# Substitutions in a minibinder against a peptide/nickel transport ATP-binding protein

The target is the ATP-binding protein of a peptide/nickel transport system from Pseudobutyrivibrio, or possibly one domain of it. Its site spans helices, strands and loops, and combines hydrophobic patches with charged side chains and accessible backbone groups.

Target sequence: MEPFITVENICKTFSRNDKQNTEVLKGISFQVNQGECLGIVGESGSGKSTLARIMLGLIPATDGKIIINGKEQKGIRLGSQMVFQNPNESFNPRKTIGYGVGEGLKNKGVPQDKIDEKIDYLFDMCGLQRELKNKYPHQISGGQCQRAAIARALAMNPDILICDEATSALDATVQKQVIELLQELRRKQNITIIFISHNMALVEMFCDRAILIENGTTKRTFGPT

Starting minibinder, 63 residues: MRKFDSGFLGRISEEEAKYLAKQVEKFIDIYLDGNSVYFKLEDGTTFVFDSKEAEEFYNEYLR

The two are predicted to dock like this:
């Protein structure tokens, strides 16, 4: 069976000064099966977030390519959704949480009554009381907001979630709850997850396997369990 | 006045903005407001490039 994601020799060099280029990624290669959770581990400055931005189509690789579901990625792919570290940045503070979760469906022209049904379904799936859809971001907890950000991502029917430090701004109890939600989503939706973290313990607990990135290179791969 | 009618507001670099400018068909709206260029995706995600040269950037890459 062919891998769902193939990352092939991804290099990235940034020009920072007139004379000096910074090589942030130095040939990253790996494959991910559909429904798998791959951990990507590394310290700050290792290139993890640069890789995530390349995988989302926000910046181009200097060399290499990414193939998803047999198709080479060229730019932004809405089937790939990102869950960000700070959940408050996922929502417009002047709009309700429900508005933010349903915004993509509204922009697609889905009738409001069908949007409301989908939001209720997504909230149920993400363990949120439906009444929270009428709240503003400042009226809910960080953990509730992160679950709502996941619901927002799911509204687009993604096949990939890229979680870039998605739990690091949350306390340990809430981190565990968000991880448990992500595990349920893998089982129920067969979503492929790229879980980027500096916390090896979380990666070992949650991910099927992991890749350690150090100084822009793959240093080792961890197996299942 | 800036428009805050979209969901996520992500700040991007000039390099990222240039790359997004090559992908205009992916966005439902791209606009200049003051010193900022906004790129809005269908899902409500909005990227913002803040620069003193935002108008020059917009005219050069998005016109």
């Amino acid at each position: 069976m062919e891998p769902f994601i193939t990352v092939e020799n991804i290099c990235k060099t940034f020009s920072r000064n007139d004379k000096q280029n910074t090589e942030v990624l130095k040939g990253i290669s790996f494959q991910v099966n559909q429904g798998e959770c791959l951990g990507i581990v590394g310290e700050s400055g290792s290139g993890k977030s640069t890789l995530a931005r390349i995988m989302l189509g926000l910046i181009p690789a200097t060399d290499g390519k990414i193939i998803i579901n047999g198709k080479e990625q060229k730019g932004i792919r809405l089937g790939s959704q990102m869950v960000f570290q700070n959940p408050n940045e996922s929502f417009n503070p002047r709009k309700t949480i429900g508005y933010g979760v349903g915004e993509g469906l509204k922009n697609k022209g889905v009738p409001q009554d069908k949007i409301d049904e989908k939001i209720d379904y997504l909230f149920d799936m993400c363990g949120l009381q439906r009444e929270l859809k009428n709240k503003y971001p400042h009226q809910i907890s960080g953990g509730q907001c992160q679950r709502a950000a996941i619901a927002r991502a799911l509204a687009m029917n993604p096949d990939i979630l890229i979680c870039d430090e998605a739990t690091s701004a949350l306390d340990a109890t809430v981190q565990k709850q968000v991880i448990e939600l992500l595990q349920e989503l893998r089982r129920k939706q067969n979503i492929t997850i790229i879980f980027i973290s500096h916390n090896m313990a979380l990666v070992e607990m949650f991910c099927d396997r992991a890749i350690l990135i150090e100084n822009g290179t793959t240093k080792r791969t961890f197996g299942p369990t | 006045m800036r428009k805050f009618d979209s969901g996520f507001l992500g700040r991007i670099s000039e390099e990222e903005a240039k790359y997004l400018a090559k992908q205009v068909e992916k966005f439902i709206d791209i606009y200049l407001d003051g010193n900022s260029v906004y790129f809005k995706l269908e899902d409500g995600t909005t990227f913002v490039f803040d620069s003193k040269e935002a108008e020059e950037f917009y005219n050069e890459y998005l016109r």

All structures and outcomes here are computed predictions, not laboratory measurements. Each variant is made from the working design, the best so far, and compared with it. Substitutions always refer to the binder.

(1) F8Y adds a hydroxyl to a first-strand ring that rests against target F84, E89 and S90. The substitution is predicted to be tolerated but is not kept. Y8 still meets F84 and E89, though not S90, and its hydroxyl appears to find no useful partner.

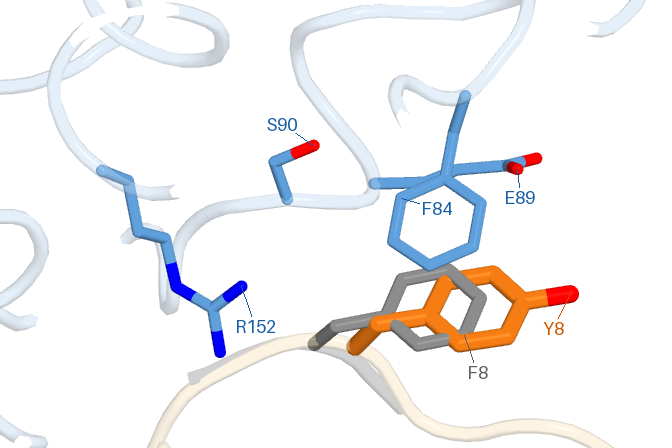
F8Y near target F84, E89 and S90, with the old side chain gray, the new one orange and target residues blue. These views use one predicted model apiece and draw its polar contacts as dashes; the discussion ignores those that don't recur across predictions.

(2) E42D shortens a loop residue that lies against target N107 and K108 and hydrogen-bonds to N107 through its backbone. The variant ranks worse. D42 retains only the backbone bond, and binder L41 leaves target I76, although binder Y19 gains a bond to target G75. The shorter side chain probably lacks the reach to pack.

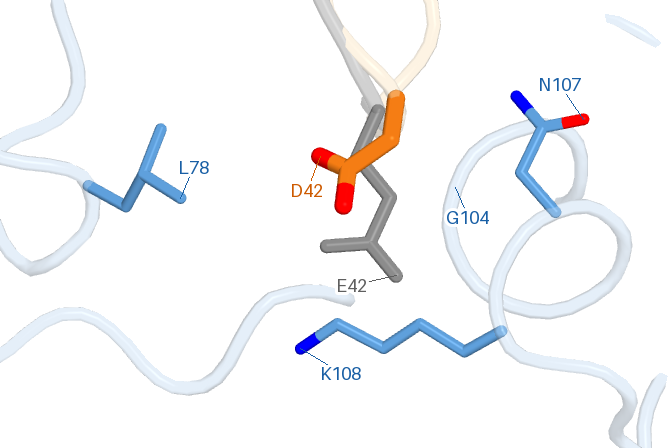
E42D beside target N107 and K108.

(3) D43H replaces a loop residue that hydrogen-bonds to target Q81, bonds to R152 through its backbone and touches M156. Binding is predicted to be weaker. H43 contacts Q81 and M156 but makes neither bond, suggesting that the ring is too bulky to fit well here.

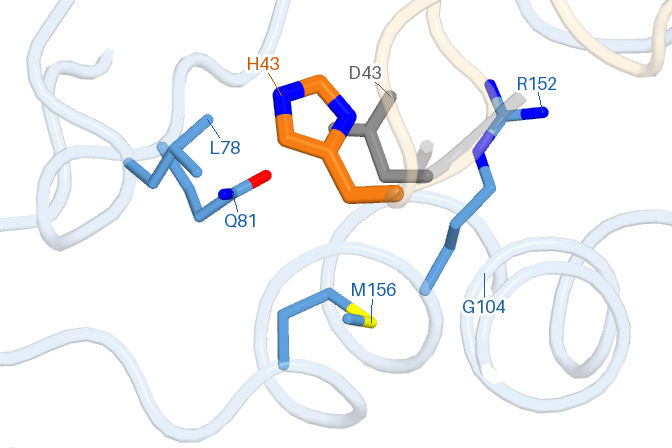
D43H with target Q81, R152 and M156.

(4) L9Q puts an amide at a first-strand position that only grazes target E89. The ranking is essentially unchanged, and leucine stays. Q9 merely brushes target F84 and E89, so side-chain polarity probably matters little here.

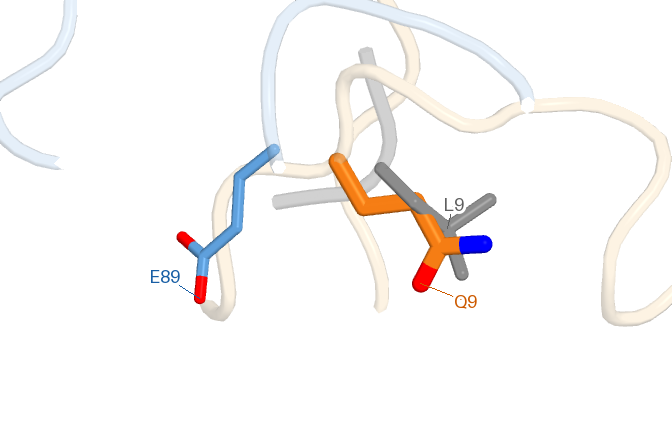
L9Q next to target E89.

(5) E15T, in the first helix, replaces a glutamate that forms a salt bridge with target K12 and leans on F14. This variant is predicted to bind worse. T15 scarcely reaches target F14 and I59 and makes no bridge, while distant contacts with target N107 and R152 also lapse. Threonine is likely too short to span the gap.

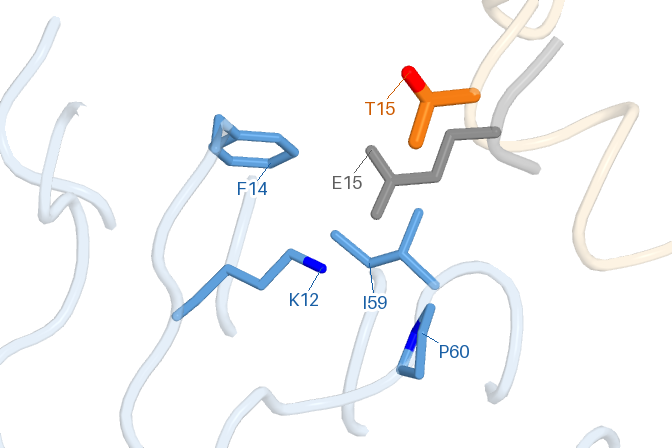
E15T facing target K12, F14 and I59.

(6) T46A trims a fourth-strand residue with no stable target contact. It is predicted to be advantageous and enters the working design. A46 makes no stable contact either, so any effect is presumably indirect. Binder F8 gains a backbone bond with target E89, and binder E42 and T45 settle against target M156 and R152, respectively, while contacts with target S90, G57 and K74 are lost. This exchange does not clearly explain the gain.

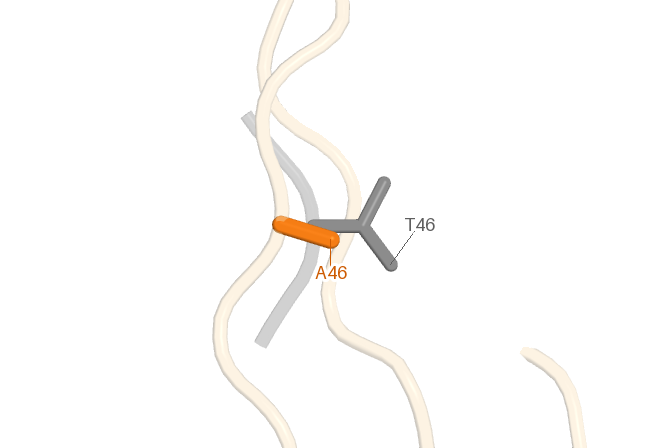
T46A, with no target residue close enough to draw.

(7) Q23M alters a first-helix residue that lies against target G75 and hydrogen-bonds to the I76 backbone. The variant is predicted to bind more weakly. M23 preserves the packing but cannot donate a hydrogen bond, which probably accounts for the decline.

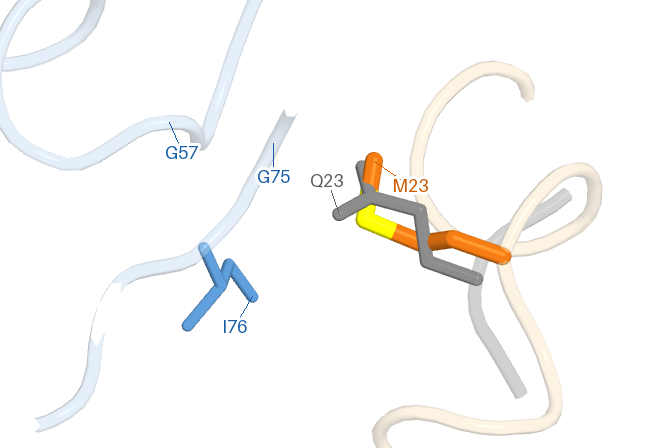
Q23M near target G57, G75 and I76.

(8) Q23H exchanges the same glutamine, with its contacts to target G75 and I76, for histidine. It ranks far worse. H23 holds no lasting contact; although the ring can form hydrogen bonds, it apparently cannot reproduce the reach and geometry of the amide.

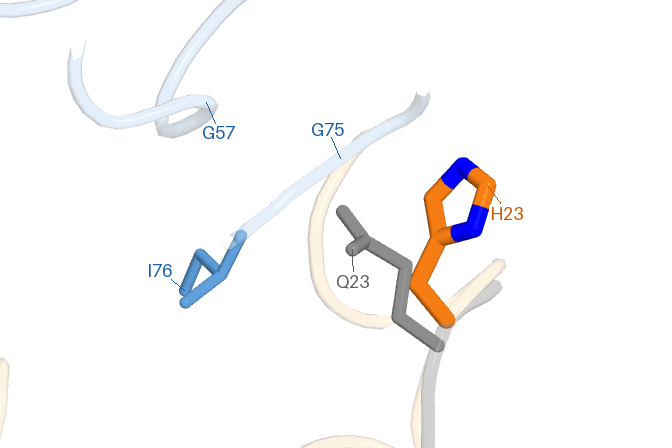
Q23H near target G57, G75 and I76.

(9) K3E reverses a charge in the N-terminal loop, where lysine has no persistent target partner. Predicted binding is far worse. The variant cannot be placed reliably on the target, so contacts offer no explanation, though altered electrostatics or loop shape may contribute.

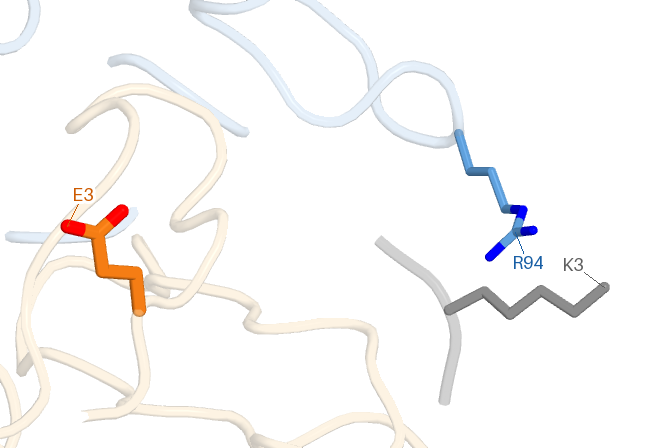
K3E laid onto the earlier design's pose, near target R94.

(10) Q23I places a branched hydrophobic residue where glutamine meets target G75 and I76. The variant is predicted to bind much more weakly. I23 makes no consistent contact, plausibly because it lacks both the length to pack and a donor for the backbone bond.

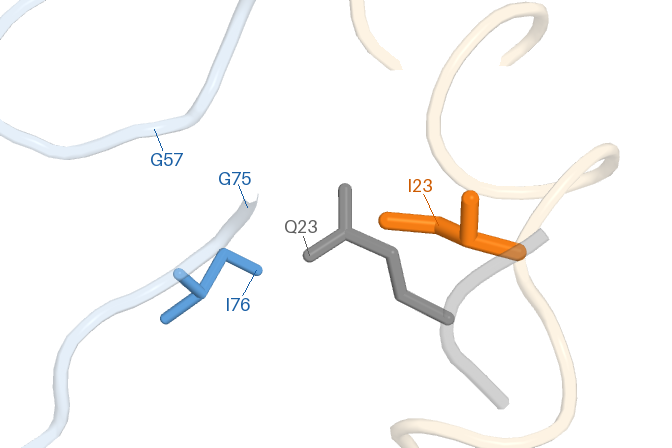
Q23I near target G57, G75 and I76.

(11) E15Y puts an aromatic ring in place of the glutamate that pairs with target K12 and touches F14. The variant is predicted to bind more tightly and becomes the working design. Y15 hydrogen-bonds to K12 and lies against target K12, F14, I59 and P60. Elsewhere, binder F4 meets target R94, and bonds to the target backbone at G57 and K74 return. Tyrosine likely preserves a polar link to the lysine while covering more hydrophobic surface.

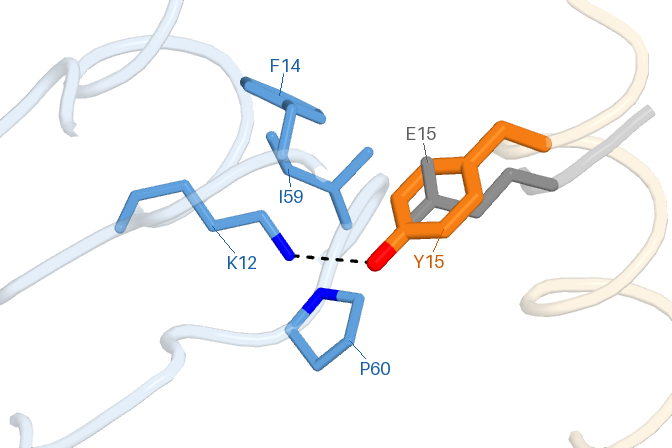
E15Y among target K12, F14, I59 and P60.

(12) D43S removes the charge from a loop residue whose only steady partner at this stage is target M156. The substitution is predicted to be tolerated, with no clear gain, so aspartate remains. S43 keeps that contact and adds a backbone bond with target G104, while binder D5 gains one to target N92. Taken with the histidine result, this suggests that small size matters more than charge.

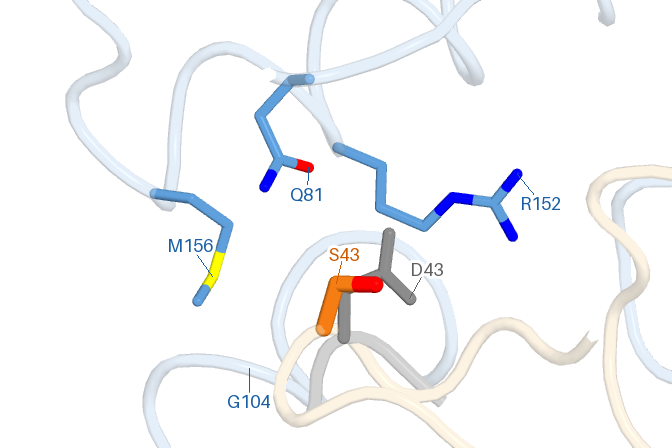
D43S with target G104, R152 and M156.

(13) D5Q lengthens and neutralizes an N-terminal loop residue in marginal contact with target N92 and E103. It is predicted to be severely damaging. Q5 still skims N92, but neighboring binder F4 loses its backbone bond to N92 and its packing against target P93 and R94. Aspartate may help hold the loop in shape.

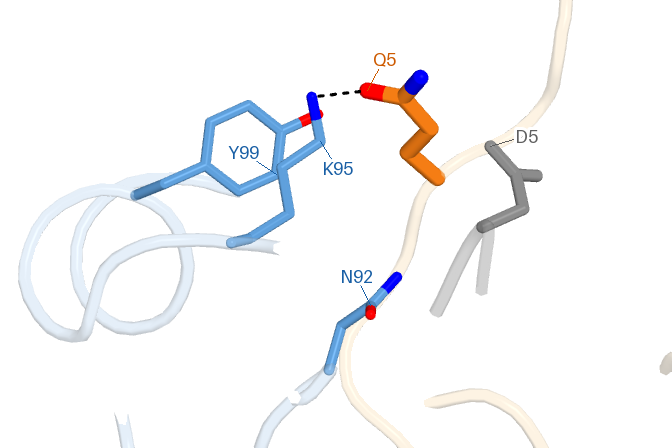
D5Q beside target N92, K95 and Y99.

(14) G10I adds a side chain at a first-strand position that has no regular target contact. The variant ranks better, and the substitution is carried forward. I10 rests on target F84, and the backbones of binder D5, S6 and G7 gain bonds to target Y99 or N92, although contacts with target P93 and E89 are lost. Covering the F84 ring and reseating the loop probably both contribute.

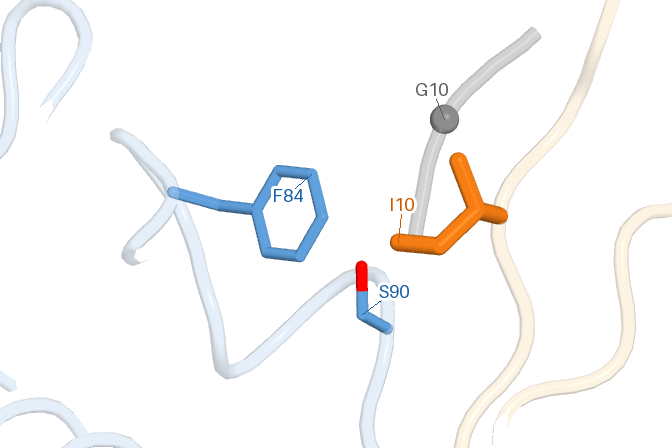
G10I next to target F84 and S90.

(15) F8E introduces a carboxylate where the first-strand phenylalanine now sits against target S90, F91 and R152. The variant is predicted to bind far worse. No dependable binding arrangement emerges, and the likely cause is that a charge cannot replace the ring's packing, even with an arginine nearby.

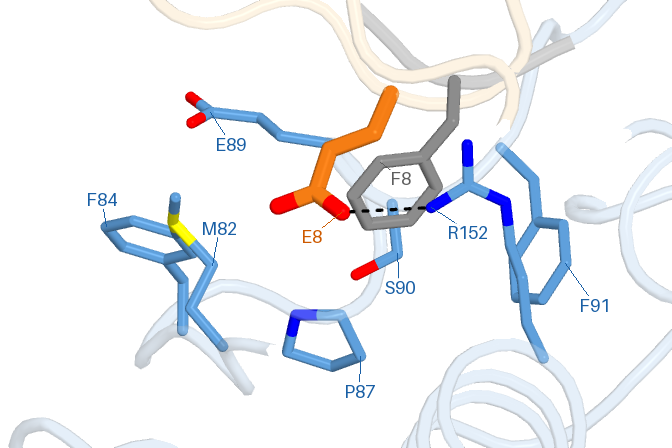
F8E among target F84, S90, F91 and R152.

The best design overall carries G10I/E15Y/T46A. It ranks far better than the starting design, and its interface is predicted with confidence.

Final sequence: MRKFDSGFLIRISEYEAKYLAKQVEKFIDIYLDGNSVYFKLEDGTAFVFDSKEAEEFYNEYLR

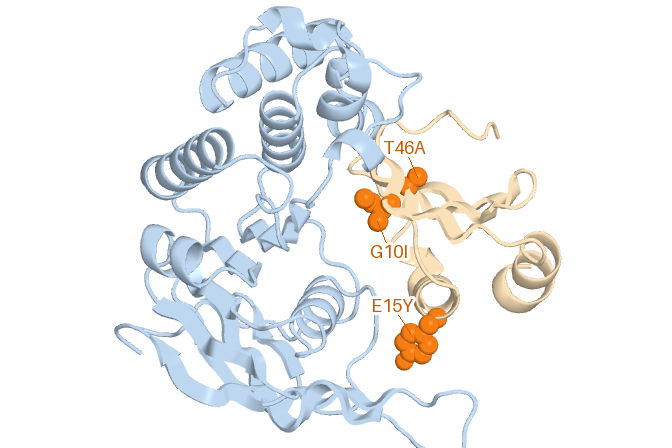
The final complex, with the target pale blue, the binder pale orange and the side chains of G10I/E15Y/T46A as orange spheres.

Against this target, the predictions favor hydrophobic coverage supported by well-placed hydrogen bonds. In the binder's first helix, they favor tyrosine at position 15, spanning target K12 and the F14, I59 and P60 patch, and glutamine at 23, reaching the target backbone. Binder E16 pairs with target R53, and binder Y19 and L20 cover target L58 and its surroundings, though these positions are untested.

In the first strand, the preference is for an aromatic ring at binder position 8 and a hydrophobic side chain such as isoleucine at 10, against target F84. Further along the binder, glutamate is favored over aspartate at 42, a small polar residue suits 43, and alanine is favored over threonine at 46.

The predictions argue against shortening the side chains at binder positions 15 and 42, removing the amide at 23, adding bulk at 43 or placing an acid at 8. They also favor keeping binder K3 and D5, where the substitutions tried are very costly despite little direct contact with the target.